The target is a KTSC domain-containing protein from Roseomonas, possibly a single domain of it. The site of interest consists of several beta strands and their adjoining loops.

Target sequence: MPQLNSSAIERIEHDPGSSLLAVWFRQESGRQRGPYLFQGVPRMLYEEFARSPSPGSFYNRRIKDRFRIAAWTDDPAGASLPGP

The binder is a nanobody of 124 residues, whose binding loops are called CDR1, CDR2 and CDR3.

Starting sequence: QVQLVESGGGSVQAGGSLRLSCAASGSTLSTHIMAWFRQAPGKGREGVAVIFGSITDYDAVKGRFTISQDNAKNTLYLQMNSLKPEDTAMYYCAATVIDTSGSTYRPRYDADYWGQGTQVTVSS

Modelled complex:
Amino acid sequence: MPQLNSSAIERIEHDPGSSLLAVWFRQESGRQRGPYLFQGVPRMLYEEFARSPSPGSFYNRRIKDRFRIAAWTDDPAGASLPGP
Amino acid sequence: QVQLVESGGGSVQAGGSLRLSCAASGSTLSTHIMAWFRQAPGKGREGVAVIFGSITDYDAVKGRFTISQDNAKNTLYLQMNSLKPEDTAMYYCAATVIDTSGSTYRPRYDADYWGQGTQVTVSS
């Protein structure tokens, strides 16, 4: 399921073979920001994230600053993804 | 150690299509986060598309470009459709080793391996 009903997080995806989590954020312009690629995220944690009624809160509590990331976007660290 | 060689660039008129290829040697693409980047004259390098397993993103170019990977040929592709003059740039293939341990933020342009680039020029 590529998208969530959330104002801050636009879409999440997970690759079970590598445990890589991809997160896209919604910018105020409506354009996606990302993906931010988090390494070592267990499938079960992704499934909890995808089912969360509050994806932004879940991200801040369980994902942000807890996994290694590979940033390739031109805006990797806006207000919703502060550096370590 | 991975070596990456891009090809398929060239000149094309606006509205046209090109398909870029990136041949890899020294390791398999399936064990890396693969991406295309581009850099226009006088501009910073920007991400175009990324692929890893079932994860892809091509929204950076508003759905006009599609990244794909042929693991049997160890080759990454970028299908570029509806080309515009602003797509004129040097296009680079990049690979990042997947590390499932630790937590480290990497800078935007910090891929582990880069190709030499292939030029795409779109004329009006």

Numbering runs sequentially along each chain and follows no antibody scheme. All structures and binding effects here are computed, and none is measured. Each trial modifies the best design so far, called the reference, and is compared with it.

## Trial 1: positions 56 and 104

The binder receives isoleucine in place of Thr56, in CDR2, and glutamine in place of Thr104, in CDR3. The starting design has no reliable placement on the target, so the old contacts are unknown. What follows for predicted binding is no net effect. The variant cannot be placed either, and the reference stays.

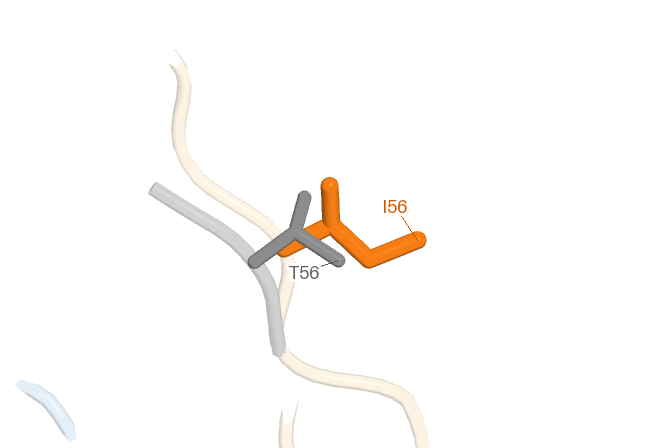
Isoleucine in place of Thr56, with no target residue near enough to draw; close-ups show old side chains gray, new ones orange and target residues blue. Each close-up shows one of several predicted models, with close polar atoms joined by dashes; a bond that most other predictions lack is treated as absent in the text.

## Trial 2: a serine and three tyrosines

The replacements are serine in place of Thr56 and tyrosine in place of Asp57, Thr104 and Arg106. As a result, predicted affinity holds, and none is kept. Tyr57 lies against target Glu13 and Trp24, the other new tyrosines graze target Arg68, and Ser56 finds no steady partner. Visible contacts need not mean a better design.

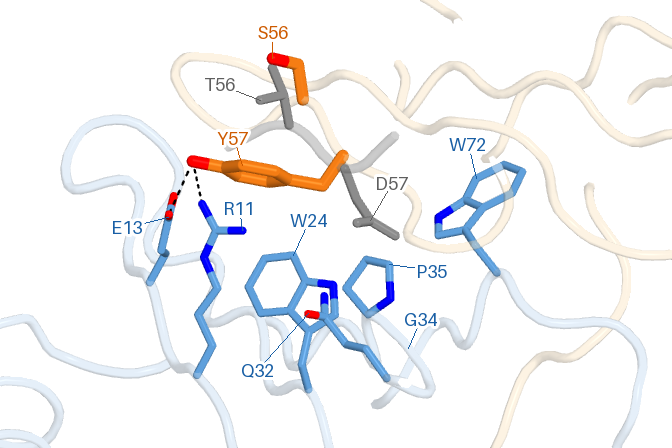
Tyrosine in place of Asp57 and serine in place of Thr56, near target Arg11, Glu13 and Trp24.

## Trial 3: positions 104 and 105

CDR3 takes serine in place of Thr104 and histidine in place of Tyr105. This seems not to matter for predicted binding, so the starting design remains the reference. Ser104 only brushes target Arg68 and Ile69, and His105 makes no lasting contact.

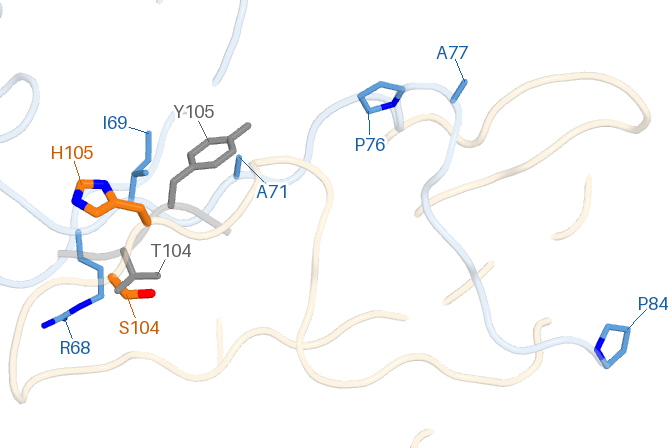
Histidine in place of Tyr105 and serine in place of Thr104, near target Arg68, Ile69 and Ala71.

## Trial 4: position 107

This variant has asparagine in place of Pro107, in CDR3. It shows a predicted affinity gain and becomes the reference, now with a defined pose. Asn107 only skims target residues Thr73 to Pro76, which hardly explains the gain. Removing proline's rigid ring may let the loop settle along the target.

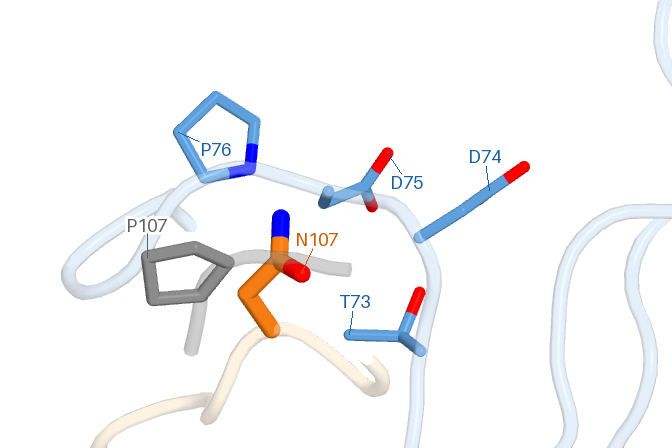
Asparagine in place of Pro107, with the old binder overlaid on the new pose beside target Thr73 to Pro76.

## Trial 5: positions 55, 57, 99 and 108

CDR2 takes tyrosine in place of Ile55 and phenylalanine in place of Asp57; CDR3 takes histidine in place of Asp99 and leucine in place of Arg108. Ile55 rests on target Glu13 to Asp15, Ala22 and Trp24. Asp57 forms a salt bridge with target Arg11 and a hydrogen bond with target Trp24. The Asp99 backbone bonds to target Gln39, while Arg108 lies along target Trp72 to Asp74.

The predicted consequence is weakened binding, and the set is dropped. The pose shifts, Phe57 packs without the salt bridge, and the backbone at 108 pairs with target Ala71 instead of Thr73. Losing the charges at 57 and 108 may contribute.

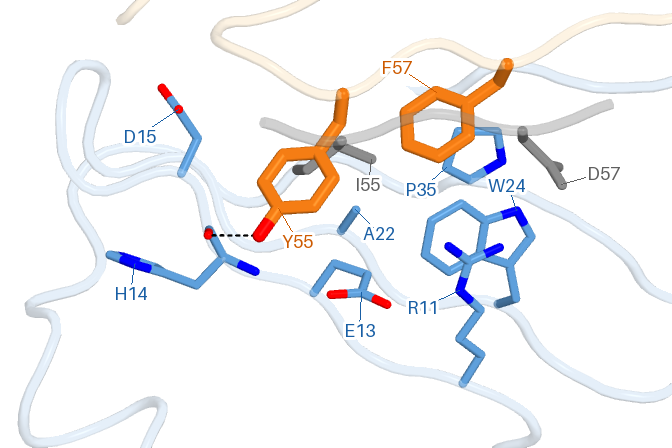
Tyrosine in place of Ile55 and phenylalanine in place of Asp57, near target Arg11, His14 and Trp24.

## Trial 6: positions 54, 102, 105 and 108

Here we have tyrosine in place of Ser54, valine in place of Tyr105, and glutamine in place of both Gly102 and Arg108. Ser54 hydrogen-bonds to target Asp15, Gly102 has no steady partner, and Tyr105 touches target Tyr36, Ile69, Ala71 and Ala79 to Leu81. These replacements are expected to make a looser binder than the reference and are discarded. No reliable pose remains to show which is responsible.

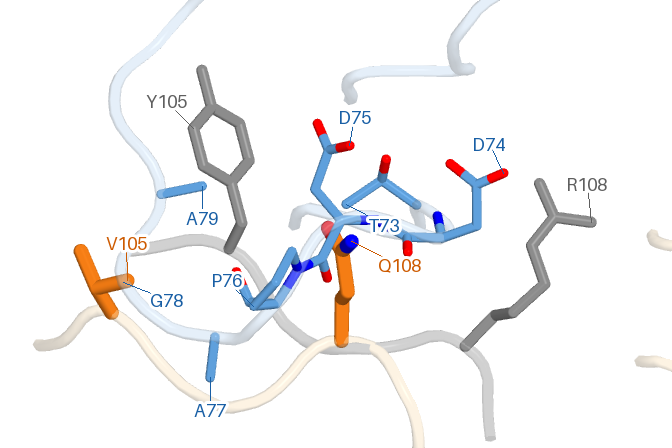
Valine in place of Tyr105 and glutamine in place of Arg108, overlaid on the reference pose beside target Thr73 to Ala79.

## Trial 7: four CDR3 positions

The binder receives asparagine in place of Asp99, aspartate in place of Gly102, serine in place of Thr104 and proline in place of Tyr105. Of the old residues, only the tyrosine packs broadly. No net effect on predicted binding follows, and the reference stays. The new residues touch the target lightly at most, which suggests that the tyrosine's packing is dispensable.

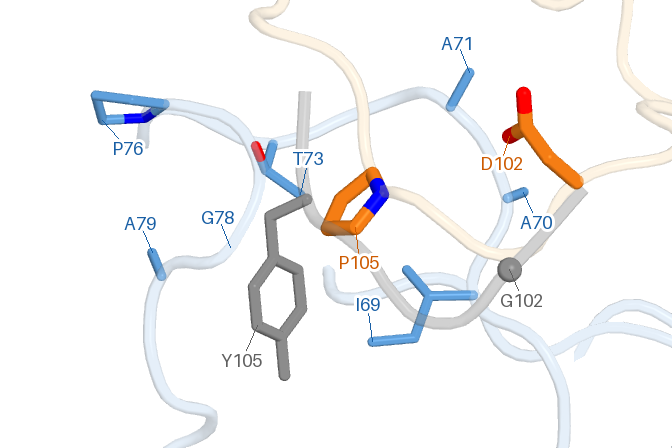
Proline in place of Tyr105 and aspartate in place of Gly102, near target Ile69 to Ala71.

## Trial 8: two asparagines

Asparagine goes in place of both Tyr105 and Asp57, the partner of target Arg11 and Trp24. As a result, predicted affinity decreases, and neither is kept. The pose shifts and neither asparagine holds a contact. Since other replacements at 105 are tolerated, the lost salt bridge at 57 is the likelier cause.

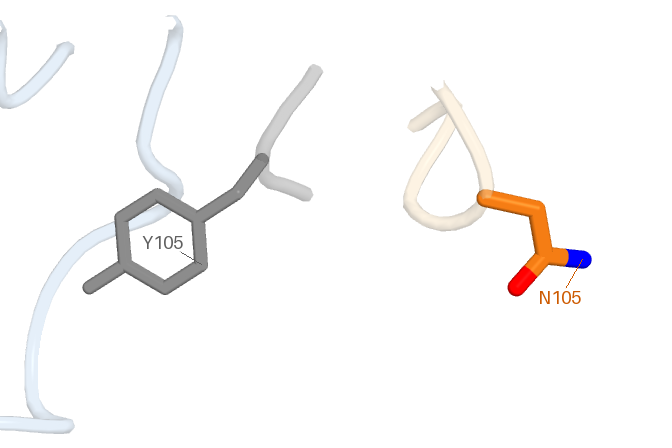
Asparagine in place of Tyr105, with the old binder overlaid on the new pose and no target residue near enough to draw.

## Trial 9: positions 98 and 105

CDR3 takes arginine in place of Tyr105 and valine in place of Ile98, which grazes target Leu20, Gln39 and Ala70. The pair seems to make no difference to predicted binding and is not retained. Val98 stays peripheral, while Arg105 lies against target Ala71, Gly78 and Leu81. Position 105 apparently accepts quite different side chains.

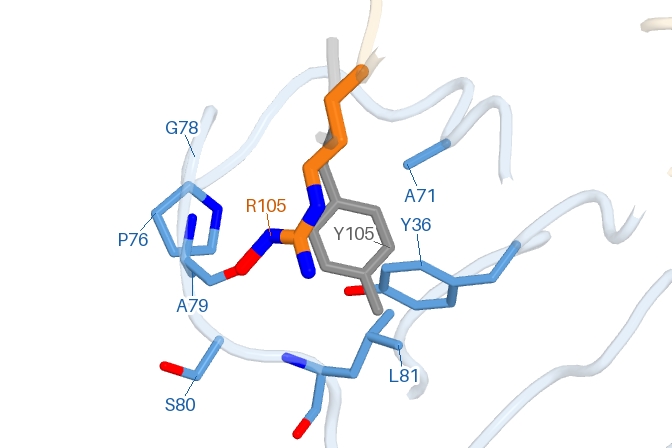
Arginine in place of Tyr105, near target Ala71, Gly78, Ala79 and Leu81.

## Trial 10: position 108

The only replacement is glutamine in place of Arg108. Besides lying along target Trp72 to Asp74, the arginine hydrogen-bonds to the target backbone at Gly34 and Thr73. The variant shows a predicted affinity loss and is set aside. It has no dependable pose, suggesting that the shorter, neutral glutamine cannot anchor CDR3 as arginine does.

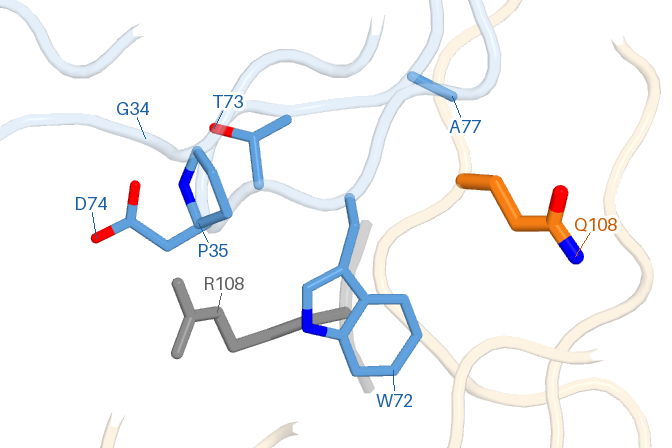
Glutamine in place of Arg108, overlaid on the reference pose near target Gly34 and Trp72 to Asp74.

## Trial 11: positions 50 and 104

CDR2 takes tryptophan in place of Val50, which touches target Trp72. CDR3 takes methionine in place of Thr104, which brushes target Ile69 and Ala71. The predicted consequence is strengthened binding, and both enter the reference.

Trp50 spans target Trp24, Pro35 and Trp72, a ring-rich surface suited to a large aromatic group. Met104 rests on target Ala70 and pairs its backbone with target Ile69 and Ala71, much as a neighbouring strand would. Either replacement, or both, could account for the gain.

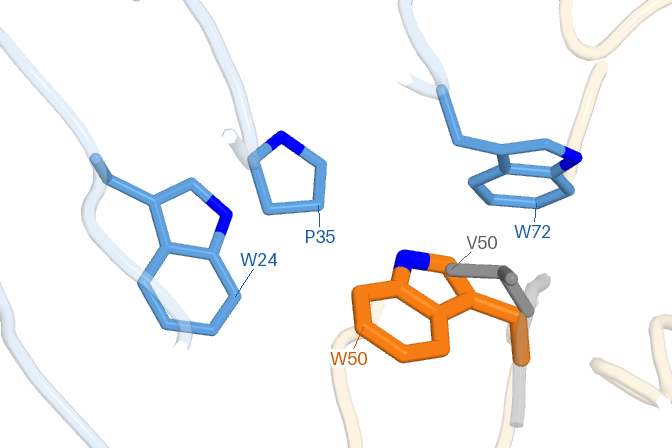
Tryptophan in place of Val50, near target Trp24, Pro35 and Trp72.

## Trial 12: positions 55, 105, 107 and 108

The replacements are valine in place of Ile55, asparagine in place of Tyr105, phenylalanine in place of Asn107 and lysine in place of Arg108. In this reference Ile55 covers target Glu13 to Asp15 and Ala22, and Arg108 forms a salt bridge with target Asp74. The set is expected to make a far looser binder and is dropped. No reliable pose emerges, though trial 10 makes the loss of arginine a suspect, even with its charge preserved.

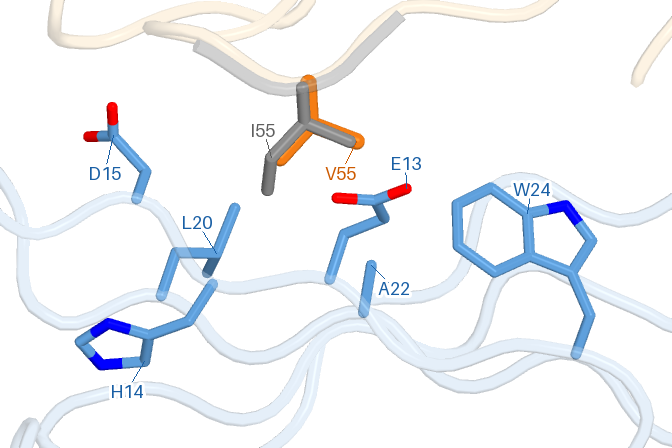
Valine in place of Ile55, near target Glu13 to Asp15 and Ala22.

## Trial 13: positions 33, 54, 100 and 109

The binder receives valine in place of Ile33 in CDR1, threonine in place of Ser54, arginine in place of Thr100 and phenylalanine in place of Tyr109. The old residues meet target Trp72, His14 and Asp15, Arg68, and Asp74, respectively. What follows is no net predicted change, and the reference stays. Val33 and Thr54 preserve their predecessors' contacts, which may explain this. Arg100 bonds to the backbone of target Ser18, and Phe109 leans on target Asp74.

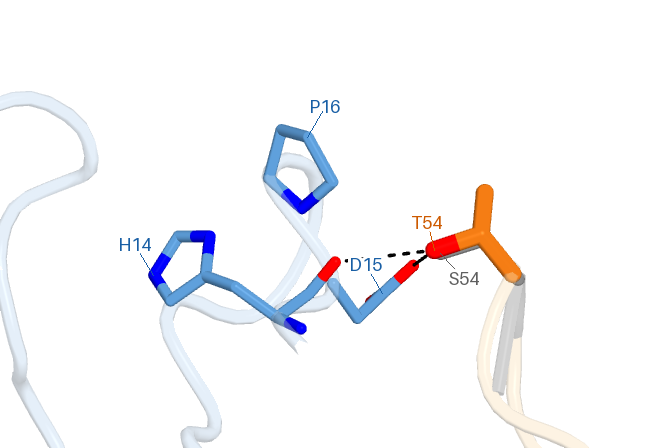
Threonine in place of Ser54, near target His14, Asp15 and Pro16.

## Trial 14: positions 54 and 99

Phenylalanine goes in place of Ser54, whose hydroxyl bonds to target His14 and Asp15, and glutamine in place of Asp99, which now only grazes target Gln39. As a result, predicted affinity falls, and neither is kept. Gln99 remains marginal. Phe54 reaches target Pro16 but cannot make the hydroxyl's hydrogen bonds, the probable cost.

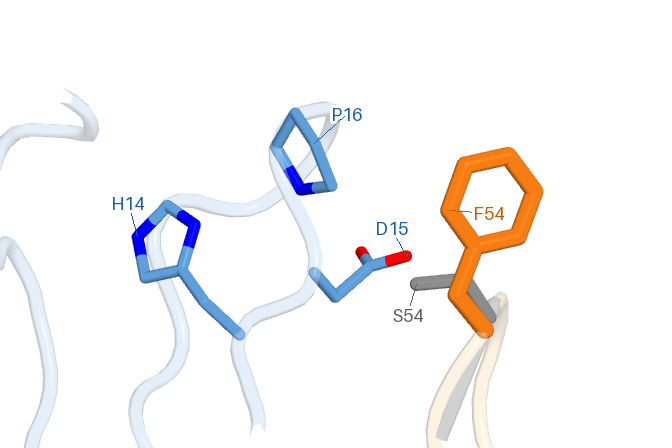
Phenylalanine in place of Ser54, near target His14, Asp15 and Pro16.

## Trial 15: a threonine and three leucines

This variant has threonine in place of Ser54 and leucine in place of Ile55, Ile98 and Thr100. The first two old residues sit against target His14 and Asp15, Ile98 brushes target Leu20, and the Thr100 backbone bonds to target Arg68. The combination seems to help predicted binding and becomes the reference.

Thr54 and Leu55 keep the earlier contacts, and Leu98 touches only lightly. Leu100 now packs against target Leu20 and Gln39. Added nonpolar burial there is a plausible reason, although no variant isolates it.

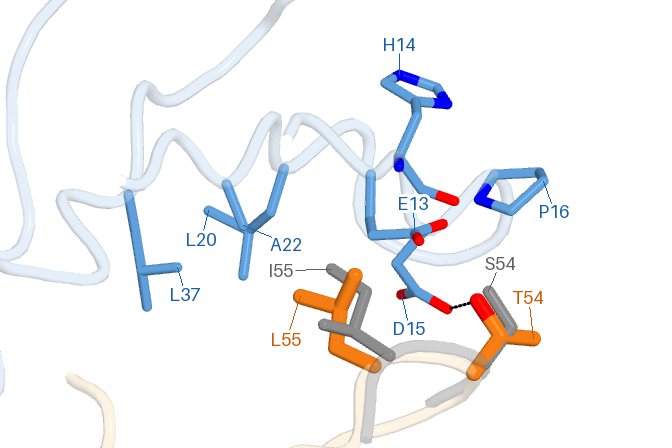
Leucine in place of Ile55 and threonine in place of Ser54, near target Glu13 to Pro16, Leu20 and Ala22.

## Trial 16: positions 55, 100, 102 and 103

The replacements are lysine in place of Leu55, arginine in place of Leu100, serine in place of Gly102 and asparagine in place of Ser103. Both leucines pack as just described, the Gly102 backbone bonds to target Gln39, and Ser103 skims target Arg68 and Ile69. The variant shows a large predicted affinity loss and is discarded. It cannot be placed reliably. Because arginine at 100 is tolerated in trial 13, burying a charge at 55 or losing glycine's flexibility may matter more.

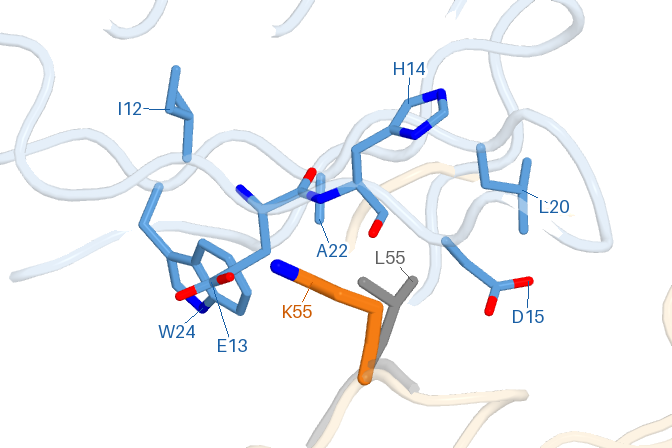
Lysine in place of Leu55, overlaid on the reference pose near target Glu13 to Asp15, Leu20 and Ala22.

## Trial 17: positions 31 and 111

CDR1 takes serine in place of Thr31, and CDR3 takes proline in place of Ala111. Neither old residue has a steady target contact. The predicted consequence is preserved binding, and the reference stays. The new residues also lack steady contacts, which probably explains the result.

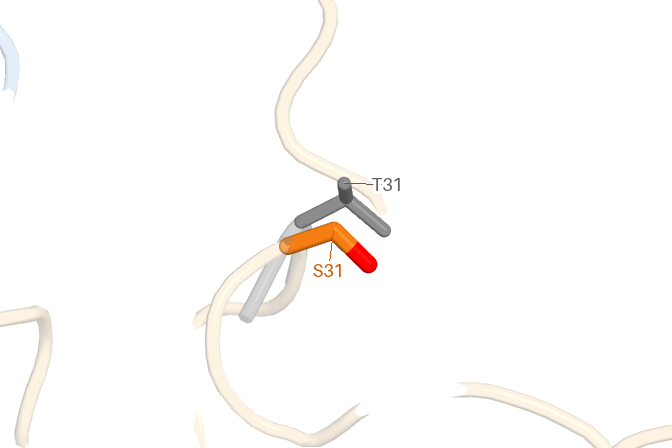
Serine in place of Thr31, with no target residue near enough to draw.

## What the target wants

The best design is that of trial 15, which differs from the start by Trp50, Thr54, Leu55, Leu98, Leu100, Met104 and Asn107. Its predicted binding is far better than the starting design's, and its interface is modelled with moderate confidence.

Final sequence: QVQLVESGGGSVQAGGSLRLSCAASGSTLSTHIMAWFRQAPGKGREGVAWIFGTLTDYDAVKGRFTISQDNAKNTLYLQMNSLKPEDTAMYYCAATVLDLSGSMYRNRYDADYWGQGTQVTVSS

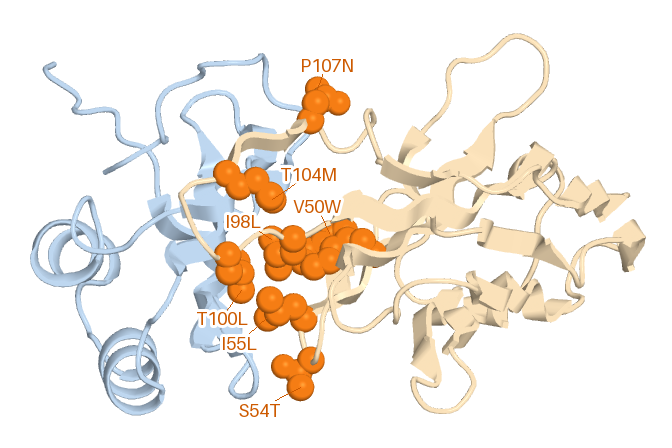
The final complex, with the target pale blue, the binder pale orange and side chains that differ from the start as orange spheres.

In CDR2, the predictions favor a large aromatic at 50 against target Trp24, Pro35 and Trp72, and a small hydroxyl side chain at 54 for target His14 and Asp15. They also favor leucine or isoleucine at 55 and aspartate at 57, opposite target Arg11.

In CDR3, they favor a backbone that pairs with target Ile69, Ala71 and Thr73, with asparagine rather than proline at 107 and arginine at 108. Only these two preferences rest on single replacements. Nonpolar side chains at 100 and 104 accompany gains, while 105 is fairly permissive. The predictions argue against replacing Arg108 and, less certainly, against an aromatic at 54, lysine at 55 or removing the charge at 57.